Designing a minibinder against an ATP cone domain-containing protein

The target is an ATP cone domain-containing protein from an unclassified Clostridium, possibly a single domain of it: MVIIKKDGRLENFNIDKLITSIKNTFSDCNELLNQSDINYIRNTFNSKLTNFIRRNPDRQISSLEIKMFLFESLRECGFNDIAKKYILF

The starting design is a minibinder of 90 residues: DEEVEELRRRIRKLVKKIRKAVKKILRLSGSKRIRRLIRRLLRLIERKVRRRREEKDAEALEALIDLLERYFRFLKIIFSAAREEERERR

Folding the sequences together gives this model.
Amino acid sequence: MVIIKKDGRLENFNIDKLITSIKNTFSDCNELLNQSDINYIRNTFNSKLTNFIRRNPDRQISSLEIKMFLFESLRECGFNDIAKKYILF
Amino acid sequence: DEEVEELRRRIRKLVKKIRKAVKKILRLSGSKRIRRLIRRLLRLIERKVRRRREEKDAEALEALIDLLERYFRFLKIIFSAAREEERERR
Repeated sequence: MVIIKKDGRLENFNIDKLITSIKNTFSDCNELLNQSDINYIRNTFNSKLTNFIRRNPDRQISSLEIKMFLFESLRECGFNDIAKKYILF
Repeated sequence: DEEVEELRRRIRKLVKKIRKAVKKILRLSGSKRIRRLIRRLLRLIERKVRRRREEKDAEALEALIDLLERYFRFLKIIFSAAREEERERR
């Protein structure tokens, strides 16, 4: 799956880059992120992405849409303050 | 045909609501990050709608409506967060 970056570049989707970004956000908030939380966030995000691809077959997704799905996933997993920090910054 | 036209009318209404929300946020927020994010979201929305201008599949149009409603909810959250950020600075 291909992501359209802010500058218009195309890049292959890499979930590990997303997980790294989440870890950095937790660290900035002095919050611990255990492996169980990572798995829960990853699974929630993958479910949203799968549903989006099924309903939107053009195969291009904006990095902004990725941020939105991750924001929603963080909220669903109970990390509301983290989600706000992530989406605003 | 008739179903498709109704779905397109709903899409036009949603885009109008989104544009109004974007204008309101841009007037109220001094944050360059939030303004950049909001403008980028609006361009994304317009692109998604434009790419489906000749779409005839009702399911695809319903999926677009769901996506636009998700964007609108997202805008409301960004607006709320922006107002909170301004209050904290004071």

All structures and all effects on binding described here are computer predictions, not measurements.

1. The first design has phenylalanine in place of Tyr71, on the binder's third helix, and is predicted to bind more tightly than the starting design. The tyrosine packs against the target's Glu65 and Met68 and makes a hydrogen bond to Glu65. Phenylalanine, the same ring without the hydroxyl, keeps only the contact with Met68, and farther along the helix the binder's Ala81 loses touch with the target's Leu88. Lost contacts do not by themselves explain a gain. One possibility is that the hydrogen bond does not repay the cost of stripping water from the polar groups, so that a plain ring suits the surface beside the methionine better. Phe71 is carried forward, and this becomes the best design so far.

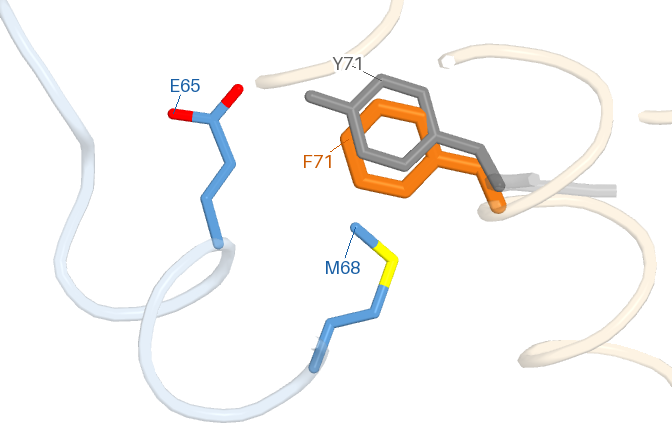
Phenylalanine in place of the binder's Tyr71, beside the target's Glu65 and Met68, with the old side chain in gray, the new one in orange and target residues in blue. Dashes in these pictures mark polar contacts in a single prediction; only those that persist from model to model count as bonds in the text.

2. With threonine in place of Leu44, on the second helix, the binder is expected to bind about as well as the best design so far. The leucine rests on the target's Ser62, Leu64 and Glu65, whereas the shorter threonine only grazes them. Close packing here is apparently not essential, at least when the replacement is small and retains some nonpolar surface. Leu44 stays.

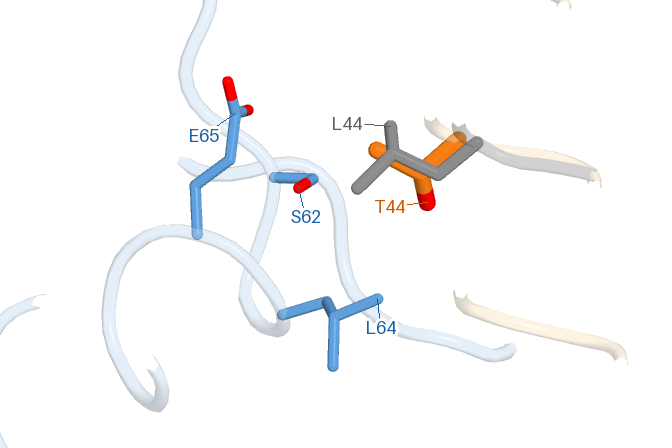
Threonine in place of the binder's Leu44, with the target's Ser62, Leu64 and Glu65.

3. Isoleucine in place of Arg70, on the third helix, is expected to reduce affinity. The arginine packs on the target's Met68 and Phe69 and forms a salt bridge with its Glu72, although it also lies near the like charge of the target's Lys48. Isoleucine packs on Met68, Phe69 and Glu72 but has no charge to offer. The binder's Arg73 picks up a salt bridge to Glu72, while coming close to the target's positive Arg75, and the binder's Ile34 and Asp66 lose their packing on the target's Leu88 and Arg55, respectively. Nonpolar contact alone seems unable to replace the arginine, and the mutation is dropped.

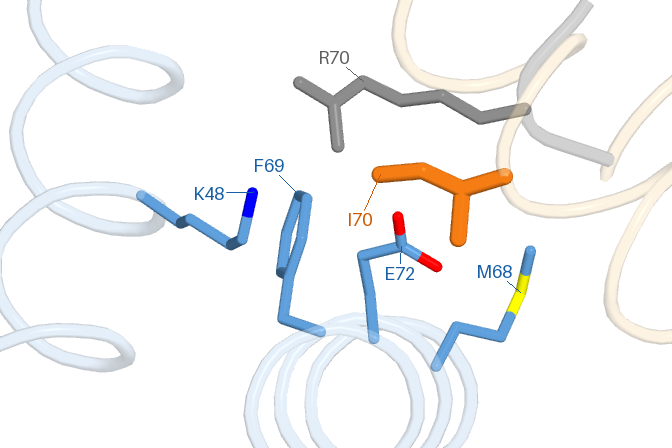
Isoleucine in place of the binder's Arg70, with the target's Lys48, Met68, Phe69 and Glu72.

4. This design has tryptophan in place of Arg70 and is predicted to bind worse than the best design so far. The indole covers the target's Met68, Phe69 and Glu72, and even makes a hydrogen bond to Glu72. A neutral hydrogen bond is probably a poor substitute for the salt bridge, however. The bulky ring may also disturb the neighboring fit, since the binder's Ala63 comes away from the target's Arg55 and the binder's Leu67 from the target's Phe52. Arg70 is kept.

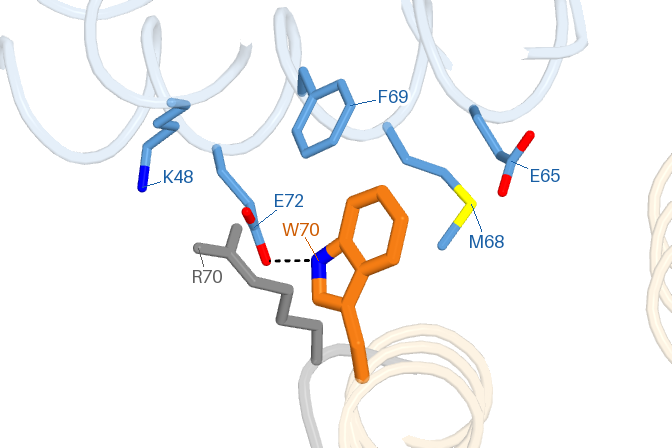
Tryptophan in place of the binder's Arg70, with the target's Lys48, Glu65, Met68, Phe69 and Glu72.

5. Histidine in place of Arg52, on the second helix, leaves the predicted affinity essentially unchanged. The arginine makes a hydrogen bond to Asn56 in a target loop, while the shorter histidine loses it and merely brushes the target's Arg59. Elsewhere, the binder's Arg33 gains packing on the target's Leu88 and a hydrogen bond to its backbone. Either the bond to Asn56 is worth little, as is common for polar contacts that compete with water, or the new contacts offset its loss. The mutation is not adopted.

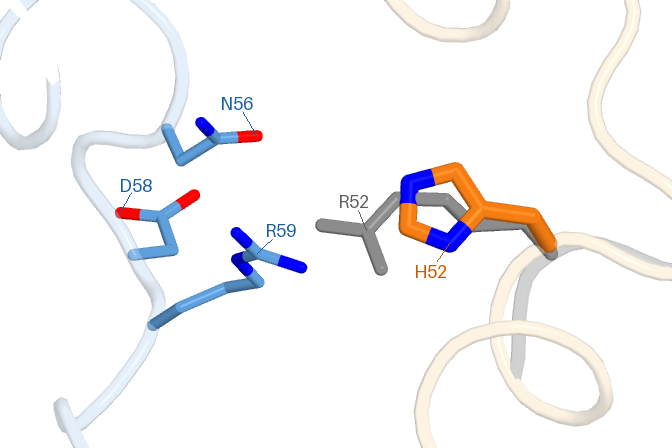
Histidine in place of the binder's Arg52, with the target's Asn56, Asp58 and Arg59.

6. A binder with methionine in place of Arg40, also on the second helix, is expected to be neither stronger nor weaker. The arginine packs against the target's Leu64, and methionine makes only glancing contact with that residue. Giving up both the charge and some packing has no clear cost, which suggests that this position contributes little. The best design so far keeps Arg40.

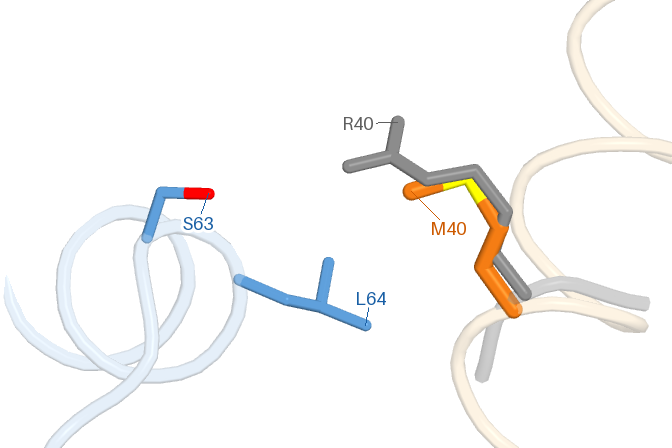
Methionine in place of the binder's Arg40, with the target's Ser63 and Leu64.

7. With alanine in place of Arg70, the design is predicted to bind more weakly. The methyl group still touches the target's Met68, but the packing on Phe69 and the salt bridge to Glu72 are gone. Several polar contacts appear elsewhere: the binder's Lys48 makes a hydrogen bond to the backbone of the target's Gln60, and the binder's Arg52 and Arg73 pair with the target's Asp58 and Glu72, respectively. They evidently fall short of what is lost, a reminder that contacts differ in value. The alanine is discarded.

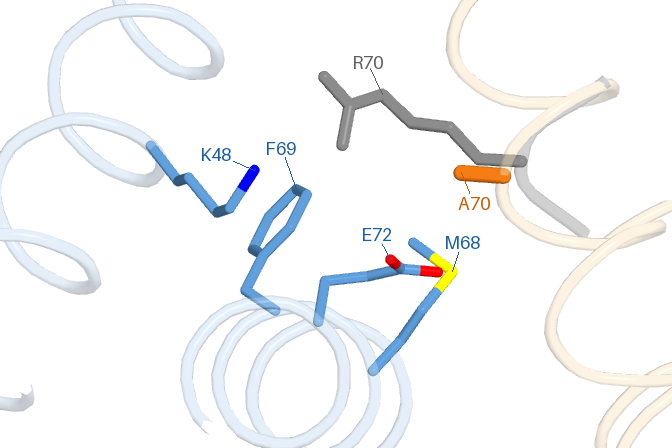
Alanine in place of the binder's Arg70, with the target's Lys48, Met68, Phe69 and Glu72.

8. Lysine in place of Arg70 gives a design that is expected to be a weaker binder than the best design so far. Lysine preserves the salt bridge with the target's Glu72 but does not pack on Met68 or Phe69, and the binder's Asp66 loses its packing on the target's Arg55. Compare this with isoleucine and tryptophan, which keep the packing and lack the charge. The likely lesson is that the site needs both, and that arginine, with its long chain and flat, charged guanidinium group, supplies them together. Arg70 remains.

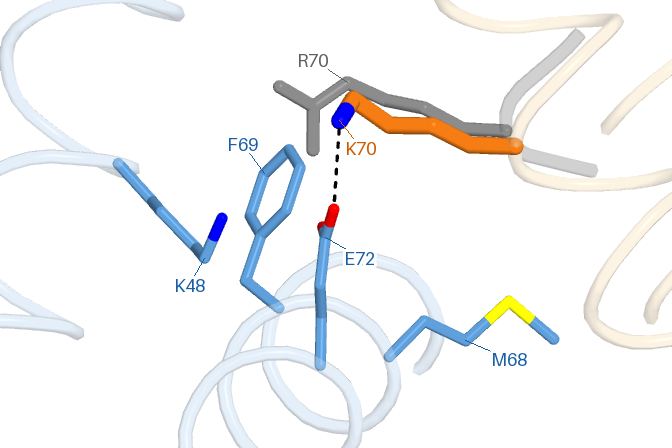
Lysine in place of the binder's Arg70, with the target's Lys48, Met68, Phe69 and Glu72.

9. Leucine in place of Ile77, on the third helix, is predicted to make no real difference to binding. Both side chains pack on the target's Phe71 (a different residue from the binder's own Phe71) and on the target's Arg75. The two isomers are equal in size and similarly nonpolar, and this surface seems indifferent to where the chain branches. The leucine is not carried forward.

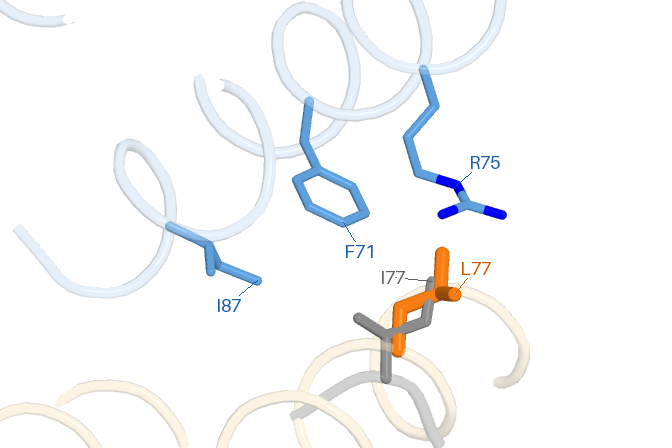
Leucine in place of the binder's Ile77, with the target's Phe71, Arg75 and Ile87.

10. Alanine in place of the binder's Phe71 is expected to reduce affinity. The ring packs on the target's Met68, which alanine scarcely reaches. Other packing also disappears, between the binder's Leu44, Leu67 and Arg70 and the target's Ser62, Phe52 and Met68, respectively. Together with the first design, this suggests that the hydroxyl at this position is dispensable but the bulk of the ring is not, perhaps because it helps seat both helices on the target. The phenylalanine stays.

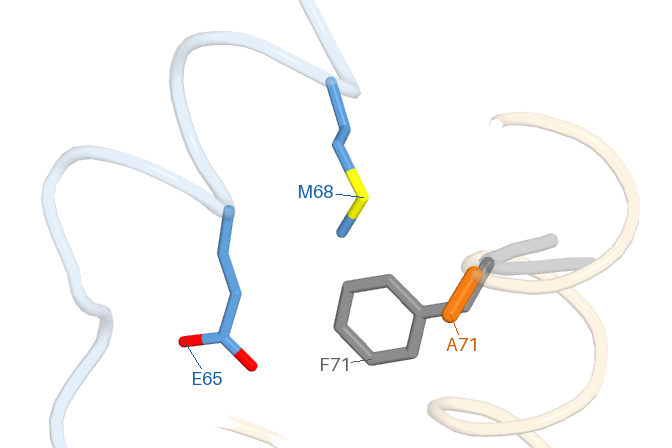
Alanine in place of the binder's Phe71, with the target's Glu65 and Met68.

11. The design with glutamine in place of Leu44 is predicted to bind far worse. Whereas leucine lies against the target's Ser62, Leu64 and Glu65, the glutamine design yields no reliable model of the complex, so there are no new contacts to examine. Polarity alone is an unlikely cause, because threonine is tolerated. A longer side chain ending in an amide may be hard to accommodate next to Leu64, but that is conjecture. Leu44 is retained.

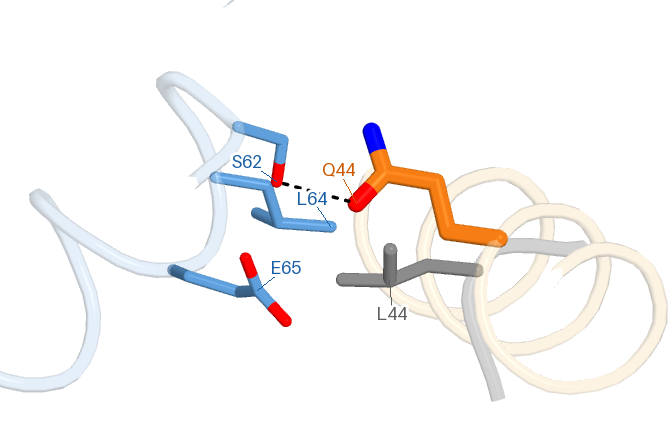
Glutamine in place of the binder's Leu44, with the target's Ser62, Leu64 and Glu65.

12. With lysine in place of Arg47, on the second helix, predicted binding stays about level with the best design so far. Neither side chain makes a lasting contact with the target, and the charge is conserved, so little would be expected to change. The binder's Arg33 gains a hydrogen bond to the backbone of the target's Leu88, with no evident benefit. The mutation is left behind.

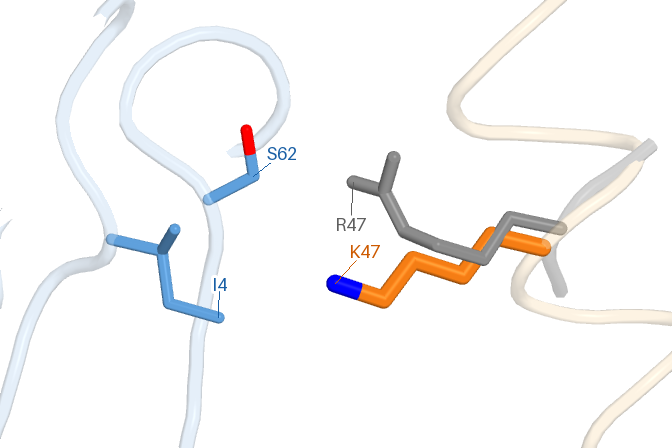
Lysine in place of the binder's Arg47, with the target's Ile4 and Ser62.

13. Lysine in place of Arg40 is expected to have little effect on affinity. Like methionine before it, lysine only skims the target's Leu64, on which the arginine packs. A charged and an uncharged replacement thus fare alike, supporting the view that this position is permissive, at least toward long, flexible side chains. Arg40 stays.

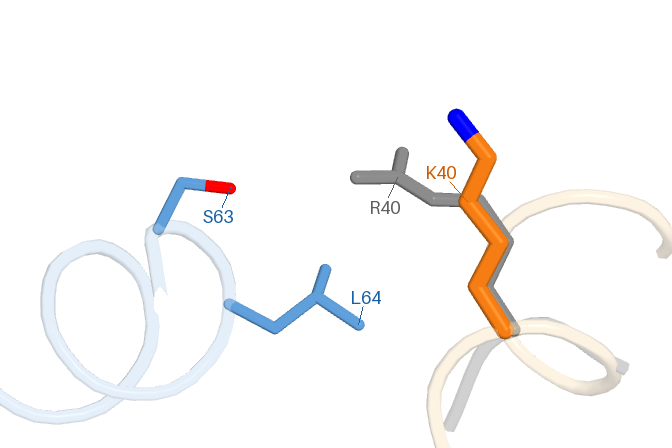
Lysine in place of the binder's Arg40, with the target's Ser63 and Leu64.

14. With arginine in place of Leu37, on the second helix, the design is expected to be a much weaker binder. The leucine makes only light contact with the target's Leu64 and Ile87, yet with arginine the binder can no longer be placed on the target with confidence. Plausibly a long, charged side chain cannot fit against this nonpolar patch, or it upsets the packing of the binder's own helices. A residue with little direct contact can still be hard to replace, and Leu37 is kept.

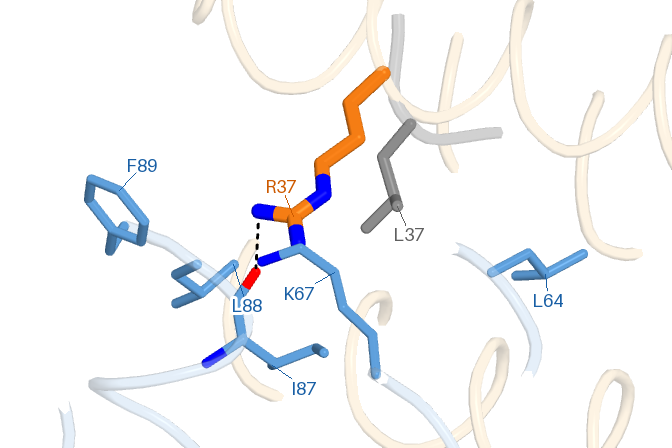
Arginine in place of the binder's Leu37, with the target's Leu64, Lys67, Ile87, Leu88 and Phe89.

15. Aspartate in place of Ile77 is expected to enhance affinity. Isoleucine packs on the target's Phe71 and Arg75; aspartate keeps the contact with Phe71 and forms a salt bridge with Arg75. Because leucine changes little here, the gain probably comes from answering the target's positive charge. Other contacts shift too. The binder's Phe74 now packs on the target's Lys67, and the target's Leu88 gains packing from the binder's Ala81 and a backbone hydrogen bond from its Arg33. The binder's Ile34 and Asp66 lose their packing on the target's Leu88 and Arg55, respectively. Asp77 joins Phe71 in the best design so far.

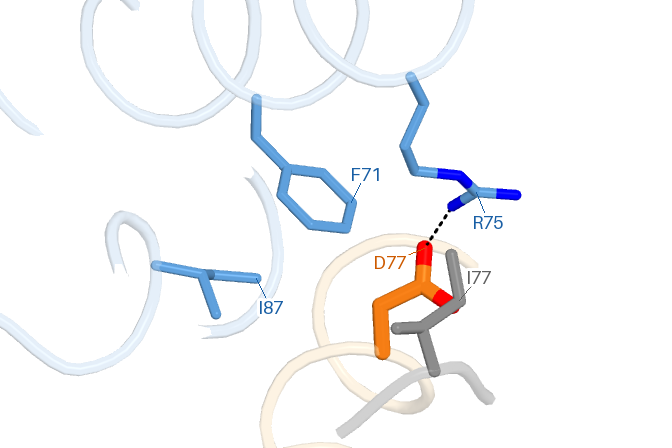
Aspartate in place of the binder's Ile77, with the target's Phe71, Arg75 and Ile87.

16. Glycine in place of Arg70 is predicted to bind much more weakly than the best design so far. With no side chain, the residue hardly touches the target's Met68 and Glu72, and both its salt bridge and its packing on Phe69 vanish. The binder's Arg73 pairs with Glu72 and its Ile34 regains the target's Leu88, but its Phe74 and Glu85 lose the target's Lys67 and Leu88, respectively. Glycine also tends to destabilize helices, which may add to the cost of losing both charge and packing. Arg70 is retained.

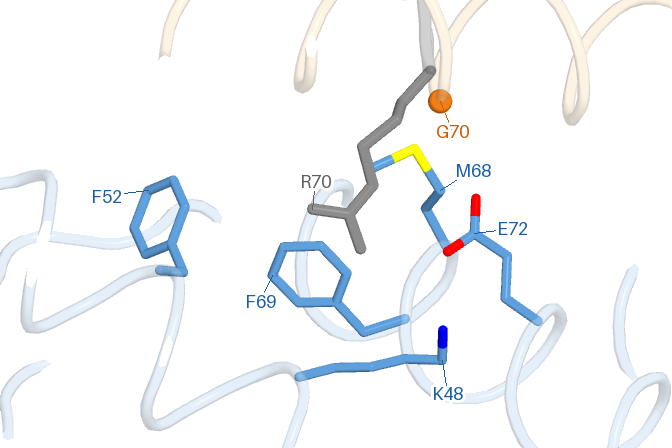
Glycine in place of the binder's Arg70, with the target's Lys48, Phe52, Met68, Phe69 and Glu72.

17. A design with arginine in place of Ser31, in the loop before the second helix, is predicted to bind better than the best design so far. Neither residue makes persistent contact with the target. The one change at the interface is that the binder's Arg40 no longer packs on the target's Lys6 or sits near its like charge. That may relieve some repulsion, but the contacts offer no clear explanation for the gain. Arg31 is carried forward.

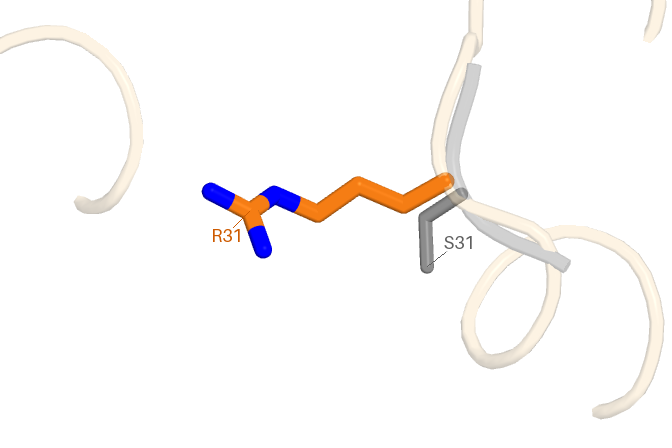
Arginine in place of the binder's Ser31, with no target residue near enough to be drawn.

The best design overall combines Arg31, Phe71 and Asp77. Its interface is modelled with confidence, and it is predicted to bind far more tightly than the starting design.

Its sequence is: DEEVEELRRRIRKLVKKIRKAVKKILRLSGRKRIRRLIRRLLRLIERKVRRRREEKDAEALEALIDLLERFFRFLKDIFSAAREEERERR

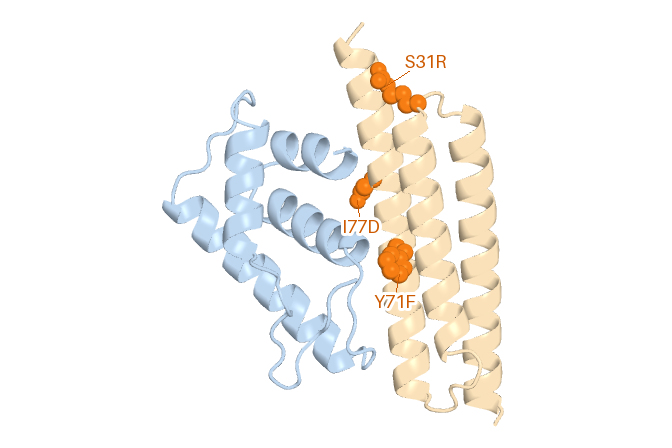
The whole final complex, with the target in pale blue, the binder in pale orange and the side chains that differ from the start as orange spheres.

Against this target, the predictions favor a third helix that combines nonpolar packing with well-placed charges. At binder position 70 they favor arginine, which both packs on the target's Met68 and Phe69 and pairs with its Glu72; all the replacements tried are predicted to bind worse. At position 71 they favor phenylalanine against the target's Met68, over either tyrosine or alanine. At position 77 they favor aspartate, facing the target's Arg75, over a nonpolar side chain.

The final model also has the binder's Phe74 on the target's Lys67, Met68, Phe71 and Ile87, and the binder's Leu67 on the target's Phe52. Salt bridges link the binder's Lys48 to the target's Asp58 and Glu65, its Asp66 to the target's Arg55, and its Glu84 to the target's Lys84. These binder positions were not mutated, so their individual worth is untested.

On the second helix, the predictions favor keeping leucine at positions 37 and 44, near the target's Leu64, with threonine tolerated at 44. Arginine at 37 and glutamine at 44 are to be avoided, as is glycine at 70 on the third helix, since these bring the largest predicted losses. Positions 40, 47 and 52 accept the replacements tried, and arginine is favored at loop position 31 for reasons that remain unclear.